The surface this nanobody covered on its target, a cupin domain-containing protein from Flavobacteriales, was made mostly of beta strands and their adjoining loops, with acidic and basic side chains scattered among nonpolar ones. Structures and outcomes here were computed, not measured: each change was judged by how a structure prediction model rated the interface.

Target sequence: MIRYNQLDSLHDSTKSLSVNVLFEGKEGVTRSLQINKDGILAEHITKTDAILICVTGEVVYEDEKNNLKTLKAGDFYKIEPQVKHWVKGIENSQLLLIK

Starting nanobody: QVQLVETGGGLVQPGGSLRLSCAASGFTSDIYYSGWARQVPGKGLEWVSYISSSGITNYQDSVKGRFTISRDNAKSTVYLQMNSLKPEDTAVYYCATLYRDSRSGDAAYSWGQGTQVTVSS

Backbone model:
């Protein structure tokens, strides 16, 4: 069995938060995020539409509009531009952020 | 169900200190984060600080170096030590706990009733 590229190999497993570019396209970028248990993606605003996809694990998305969304493997959430949001790790997680 | 009771608020002069306590009871499932949010007059609710189950802390920039969150697991209590208080810290402070809601299987918050902190000459 051949395991080609793996998302977790893009990150130092000891870091509770790690963000790397996975793919830079002509008009957008996909980032790989590692958020481990107890990790936090601190308050942030996106300038454009973005989609956050939980590939493995579990996180909680929260924003200033009082949205609270648990994302488990296979779940995604469309992040509204200019809305302050943050993400808390529940389990060791690998995510994609697509802009 | 889960109950959170805040104590320790009050009136204090600028530069003073207060220690908020949040006693938790009724937890039958995993707790992921505990912390404090505040309602500043004329503004929305904002996170001040939170602490994970393993002790990892987070602070709002405006309180870093002045506030310290801590936990006493034996007493099921979370504390917020507030030093060098400023008038802009005046707010109702709410304790919150993020836990696994067994009915939905999703994470959910439980909130305390709030305790007033007033920093004024």
């Amino acid at each position: 069995m051949i395991r080609y590229n793996q998302l977790d190999s893009l990150h130092d497993s000891t870091k509770s938060l790690s963000v790397n570019v996975l793919f830079e396209g002509k008009e957008g970028v996909t980032r790989s995020l590692q958020i481990n248990k107890d990790g936090i993606l601190a308050e942030h605003i996106t300038k454009t539409d973005a989609i956050l996809i939980c590939v493995t694990g579990e996180v909680v998305y929260e924003d200033e509009k009082n949205n609270l969304k648990t994302l488990k493997a296979g779940d995604f959430y469309k992040i509204e531009p200019q809305v302050k949001h943050w993400v808390k790790g529940i389990e060791n997680s690998q995510l994609l952020l697509i802009k | 169900q889960v109950q959170l009771v805040e104590t320790g608020g009050g009136l204090v002069q600028p530069g003073g200190s207060l220690r908020l306590s949040c006693a938790a009871s009724g937890f039958t499932s995993d707790i992921y984060y505990s912390g404090w949010a505040r309602q500043v007059p004329g503004k929305g609710l904002e996170w001040v600080s939170y602490i994970s189950s393993s002790g990892i802390t987070n602070y709002q920039d405006s309180v870093k170096g002045r506030f310290t969150i801590s936990r006493d697991n034996a007493k099921s209590t979370v504390y917020l030590q507030m030093n060098s208080l400023k008038p802009e810290d005046t707010a109702v402070y709410y304790c919150a706990t993020l836990y696994r809601d067994s009915r939905s299987g999703d994470a959910a918050y439980s909130w305390g009733q709030g305790t007033q902190v007033t920093v004024s000459s």

Residues are numbered sequentially along each chain, not by an antibody scheme. At the start, the binder's CDR1 and CDR2 loops gathered around target Asp38, Ile40, Lys88 and Ile90, while CDR3 reached Glu58, Glu62, Leu68, Thr70 and Lys72. Each trial was built on, and compared with, the best design so far.

## Trial 1: S52R

S52R weakened the modelled interaction. Binder Ser52, in CDR2, had rested against target Asp38. Arginine kept that contact, hydrogen-bonded to the Asp38 backbone and reached Ile40, but formed no salt bridge. The added contacts do not explain the decline.

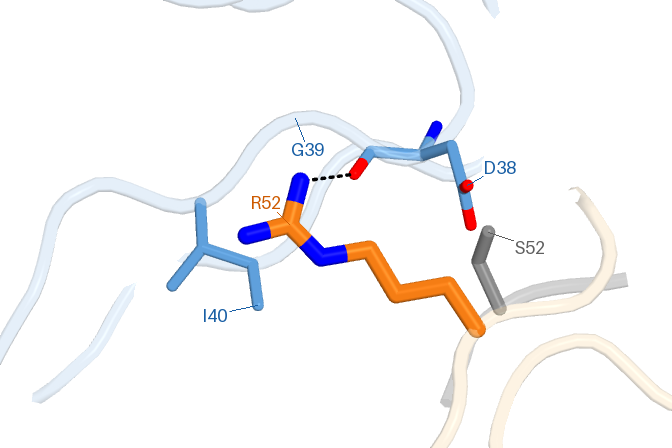
S52R beside target Asp38, Gly39 and Ile40, with the old side chain gray, the new one orange and target residues blue. The close-ups each come from a single predicted structure, whose polar contacts are dashed; a bond that most other predictions lack is treated as absent in the text.

## Trial 2: Y50I

Y50I left the modelled interface about the same and was not kept. Isoleucine lay against target Ile40 and Lys88 just as tyrosine had, suggesting that this CDR2 position did not need an aromatic ring.

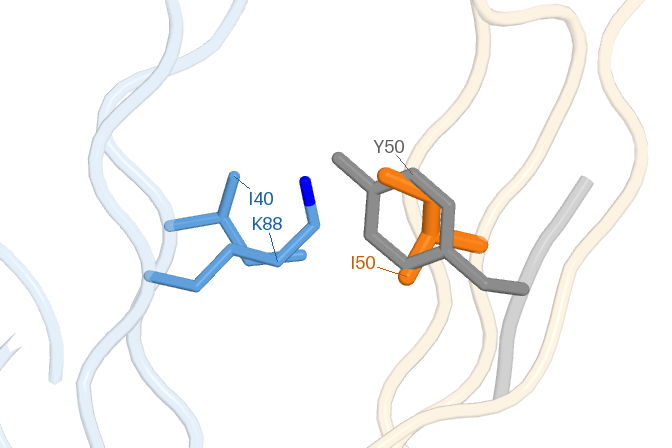
Y50I with target Ile40 and Lys88.

## Trial 3: Y50M/S52I/I56N

With Y50M/S52I/I56N, the modelled interface deteriorated. Binder Met50 touched target Lys88 but not Ile40, Ile52 stayed against Asp38, and Asn56 only grazed it. The unchanged binder Tyr33 also lost its hydrogen bond to the Asp38 backbone. The CDR2 fit probably loosened, though no one change could be blamed.

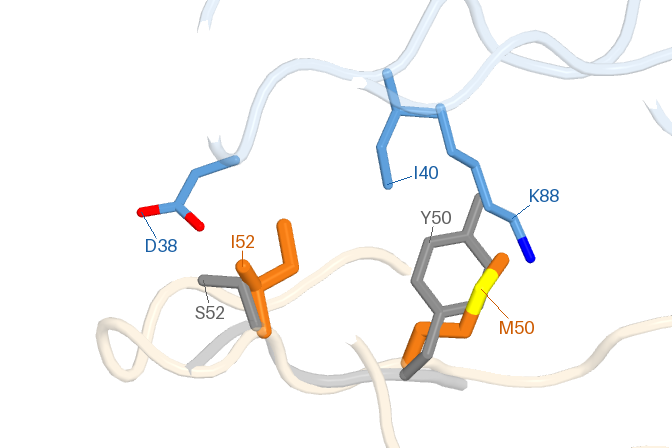
Y50M/S52I near target Asp38, Ile40 and Lys88.

## Trial 4: L98V

L98V was expected to hurt badly, leaving no reliable placement for the binder. Leu98, in CDR3, had only brushed target Val60, Lys88 and Ile90. Such light contacts hardly explain the result; the shorter, beta-branched valine may have supported the loop poorly.

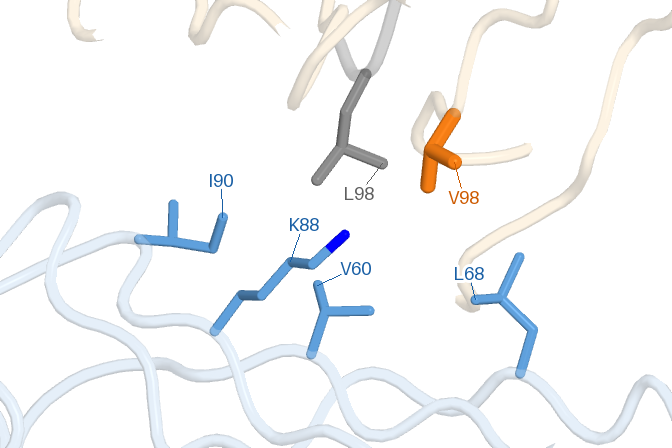
L98V among target Val60, Leu68, Lys88 and Ile90.

## Trial 5: S52R/S54Y/A107T

S52R/S54Y/A107T made the modelled interaction far weaker, and its geometry became uncertain. Binder Ser52 had touched target Asp38, Ser54 had hydrogen-bonded to it, and the Ala107 backbone had bonded to Thr70. All three replacements were larger, so crowding was plausible.

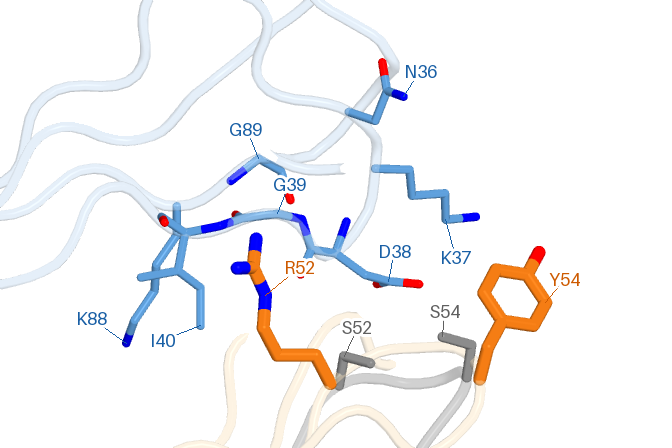
S52R/S54Y laid onto the earlier pose, near target Lys37, Asp38 and Ile40.

## Trial 6: G105Y

G105Y was expected to hurt. The backbone of binder Gly105, in CDR3, had hydrogen-bonded to target Lys72. Tyrosine lost that bond and offered only a glancing contact, perhaps because its ring shifted the loop.

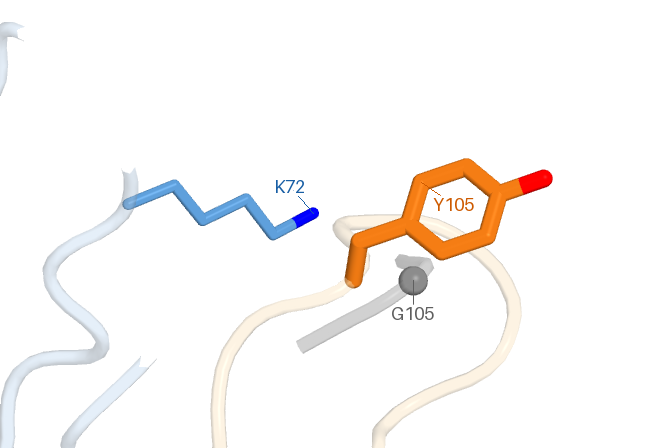
G105Y next to target Lys72.

## Trial 7: R100D

After R100D, the modelled interface deteriorated sharply, with no dependable docking. Binder Arg100 had formed a salt bridge with target Glu58, despite the like charge of Lys72 nearby. Aspartate is shorter and negative, so it probably traded that attraction for repulsion.

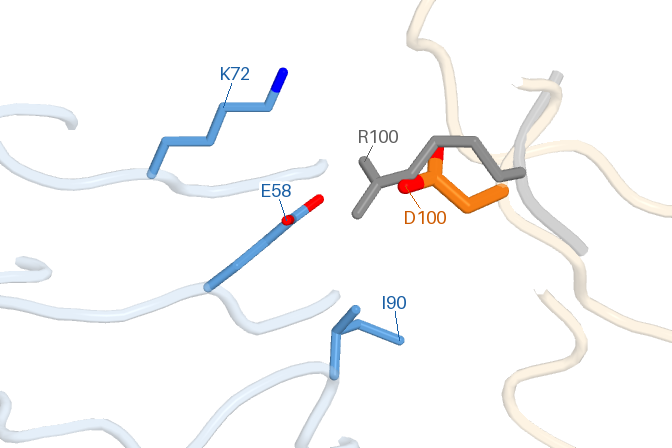
R100D laid onto the earlier pose, with target Glu58, Lys72 and Ile90.

## Trial 8: Y50Q/I56Y/L98Y

Y50Q/I56Y/L98Y greatly weakened the modelled interaction, and the complex could not be placed with confidence. A polar glutamine replaced the binder ring lying against target Ile40 and Lys88, while bulky tyrosines replaced Ile56, beside Asp38, and Leu98, near Val60. Their effects could not be separated.

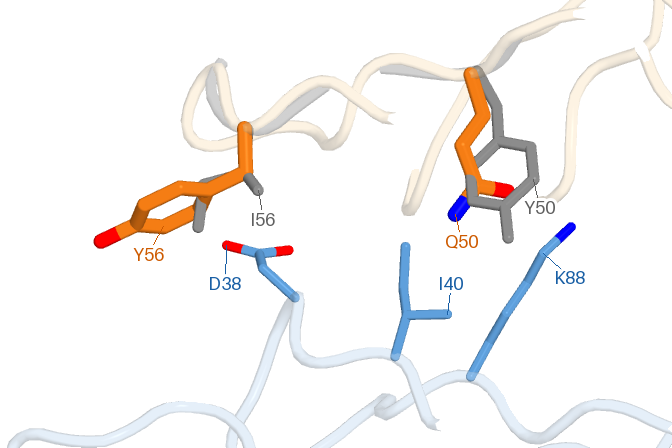
Y50Q/I56Y laid onto the earlier pose, by target Asp38, Ile40 and Lys88.

## Trial 9: Y32F

Y32F improved the modelled interface and was carried forward. Both rings at this CDR1 position leaned on target Ile90. Phenylalanine lacks only the hydroxyl, which had made no hydrogen bond to the target, so a wholly nonpolar ring may have suited the isoleucine better.

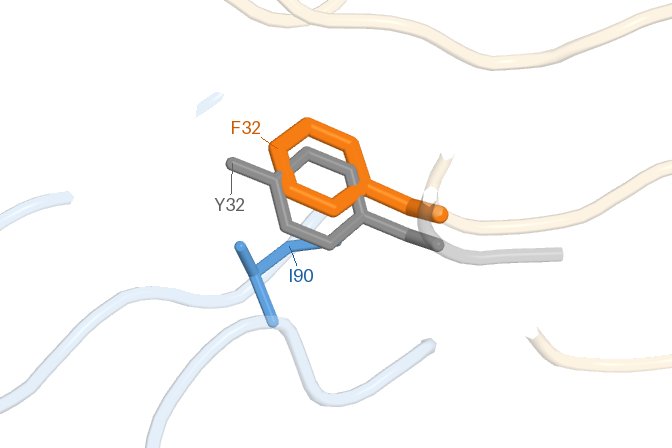
Y32F against target Ile90.

## Trial 10: D30E/Y50I/I56V

D30E/Y50I/I56V strengthened the modelled interaction, and all three joined Y32F in the best design so far. Binder Asp30 had made no lasting target contact, whereas the longer glutamate reached target Lys37 for a salt bridge, despite lying near Glu91. Ile50 kept the contacts with Ile40 and Lys88. Val56 settled against Asp38, which Ile56 had only skimmed in the preceding design, and binder Ser52 gained a hydrogen bond to Asp38. Since Y50I alone had been neutral, the other two changes were likelier contributors, although neither was isolated.

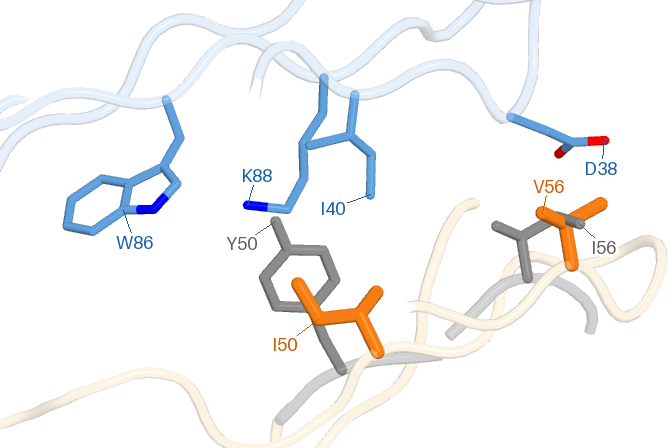
Y50I/I56V with target Asp38, Ile40, Trp86 and Lys88.

## Trial 11: Y33F/S52T/G105R

The modelled interface deteriorated greatly with Y33F/S52T/G105R. Binder Phe33 still touched target Asp38, Ile40 and Lys88, but without a hydroxyl it lost tyrosine's hydrogen bonds to the backbone of Asp38, Gly39 and Gly89. Thr52 lost serine's bond to Asp38, and binder Val56 lost its contact there. Arg105 kept the backbone bond to Lys72 and added a salt bridge with target Asp75, which apparently could not compensate.

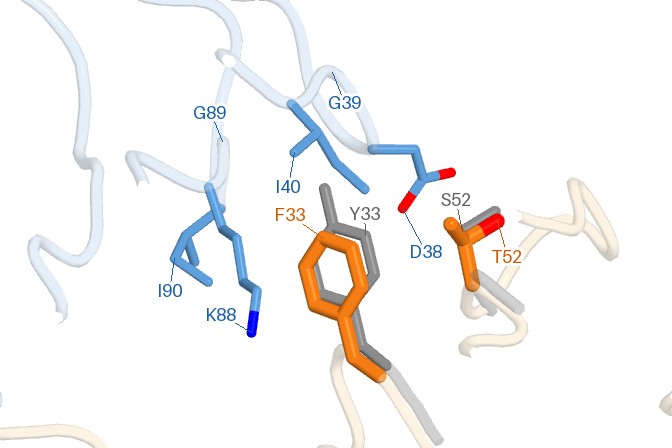
Y33F/S52T near target Asp38, Gly39, Ile40, Lys88 and Gly89.

## Trial 12: Y33I/S52D/D106E

Y33I/S52D/D106E was expected to hurt severely, and no trustworthy arrangement emerged. Isoleucine lacked binder Tyr33's ring and hydroxyl, Asp52 put a negative charge where serine had bonded to target Asp38, and Glu106 lengthened a side chain resting on Thr70. Any of these might have contributed.

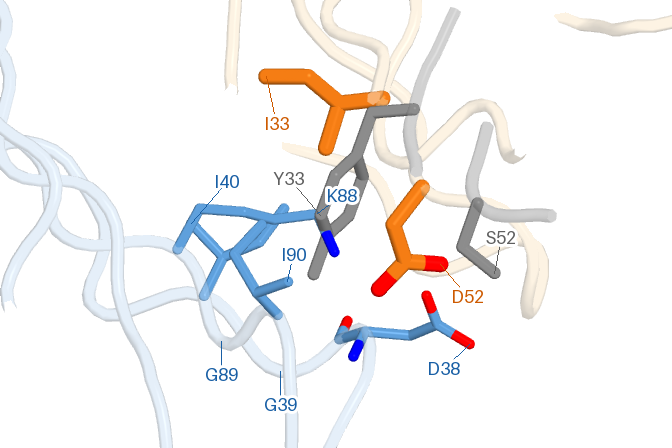
Y33I/S52D near target Asp38, Gly39, Ile40 and Gly89.

## Trial 13: F32I

F32I left the modelled interaction much weaker. Isoleucine still touched target Ile90, but binder Glu30 lost its salt bridge with Lys37 and binder Asp106 its contact with Thr70. Being nonpolar was evidently not enough; the flat ring may have helped seat the neighboring loops.

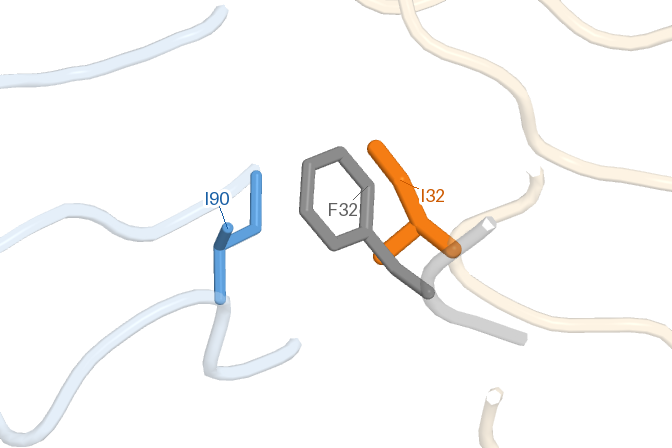
F32I beside target Ile90.

## Trial 14: Y109V

With Y109V, the modelled interaction got weaker. Binder Tyr109, in CDR3, had hydrogen-bonded to target Glu62 and Lys88 while lying against Glu62 and Leu68. Valine retained only the Leu68 contact, presumably lacking both the reach and the hydroxyl to serve the charged pair.

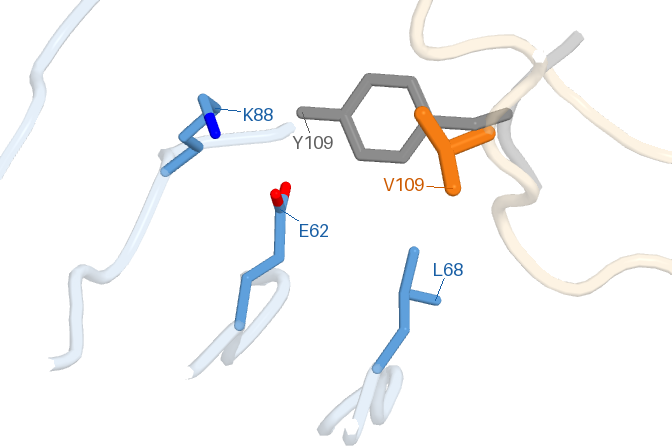
Y109V with target Glu62, Leu68 and Lys88.

## Trial 15: Y33D/S53R/G105L

Y33D/S53R/G105L caused a steep deterioration of the modelled interface, leaving the binder's position unresolved. Aspartate replaced binder Tyr33's bonding network with a negative charge near target Asp38, a plausible liability. Arg53 replaced a serine that scarcely met Asp38, and Leu105 the glycine bonded to Lys72; their shares were unknown.

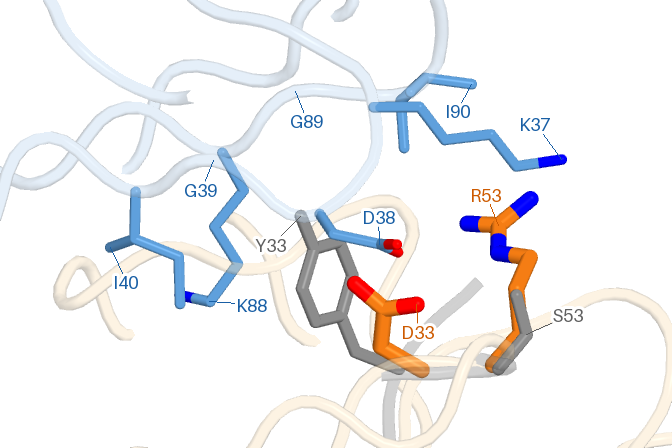
Y33D/S53R laid onto the earlier pose, near target Lys37, Asp38, Gly39 and Gly89.

## Trial 16: S52H/S53D/R100E

S52H/S53D/R100E was expected to do great harm, and gave no convincing complex. Histidine replaced the binder serine bonded to target Asp38, and Asp53 added a like charge nearby. Glu100 reversed the charge facing Glu58, echoing R100D, though here it was not isolated.

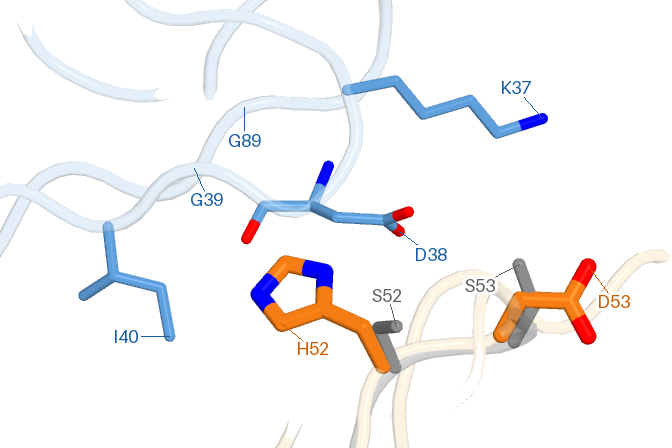
S52H/S53D laid onto the earlier pose, around target Lys37, Asp38 and Ile40.

## Trial 17: S53Y

S53Y was expected to help and was kept. Binder Ser53 had made only marginal contact with target Asp38, and tyrosine made no consistent target contact at all. The contacts therefore do not explain the gain, which may have come indirectly through the shape of CDR2.

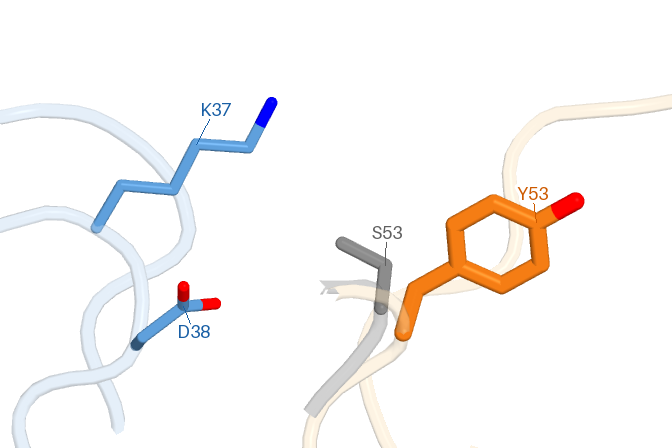
S53Y near target Lys37 and Asp38.

## What the target wants

The best design overall carried D30E/Y32F/Y50I/S53Y/I56V. Its modelled interface was confidently placed and greatly improved over the start.

Final nanobody: QVQLVETGGGLVQPGGSLRLSCAASGFTSEIFYSGWARQVPGKGLEWVSIISYSGVTNYQDSVKGRFTISRDNAKSTVYLQMNSLKPEDTAVYYCATLYRDSRSGDAAYSWGQGTQVTVSS

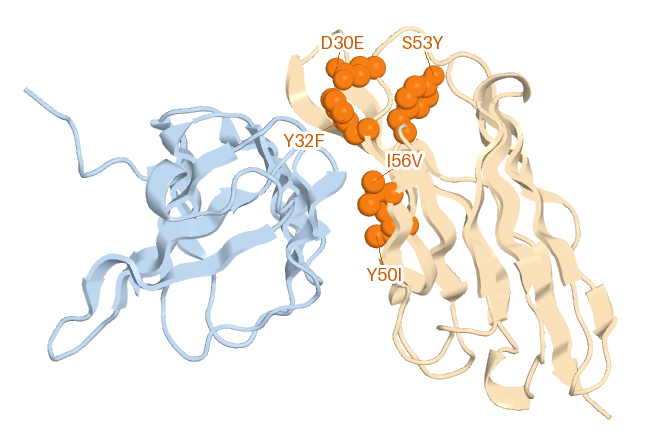
The final complex, with the target pale blue, the binder pale orange and the side chains that differ from the start as orange spheres.

The predictions favor a binder whose tyrosines combine packing with hydrogen bonding: Tyr33 to the target backbone at Asp38, Gly39 and Gly89, and Tyr109 to Glu62 and Lys88. They also favor phenylalanine at binder position 32 against target Ile90, arginine at 100 facing Glu58, and leucine at 98 by Val60. With less certainty, they favor glutamate at 30 reaching Lys37, and compact residues around Asp38: serines at 52 and 54, and valine at 56. Binder position 50 accepted isoleucine or tyrosine against Lys88, and 53 benefited from tyrosine without steady contact. Framework Trp47, against target Trp86, was never varied.

The predictions argue against an acidic residue at binder position 100, arginine at 52, tyrosine at 105, and beta-branched substitutes at 32, 98 or 109. Every variant that replaced Tyr33 also fared far worse, though always alongside other changes.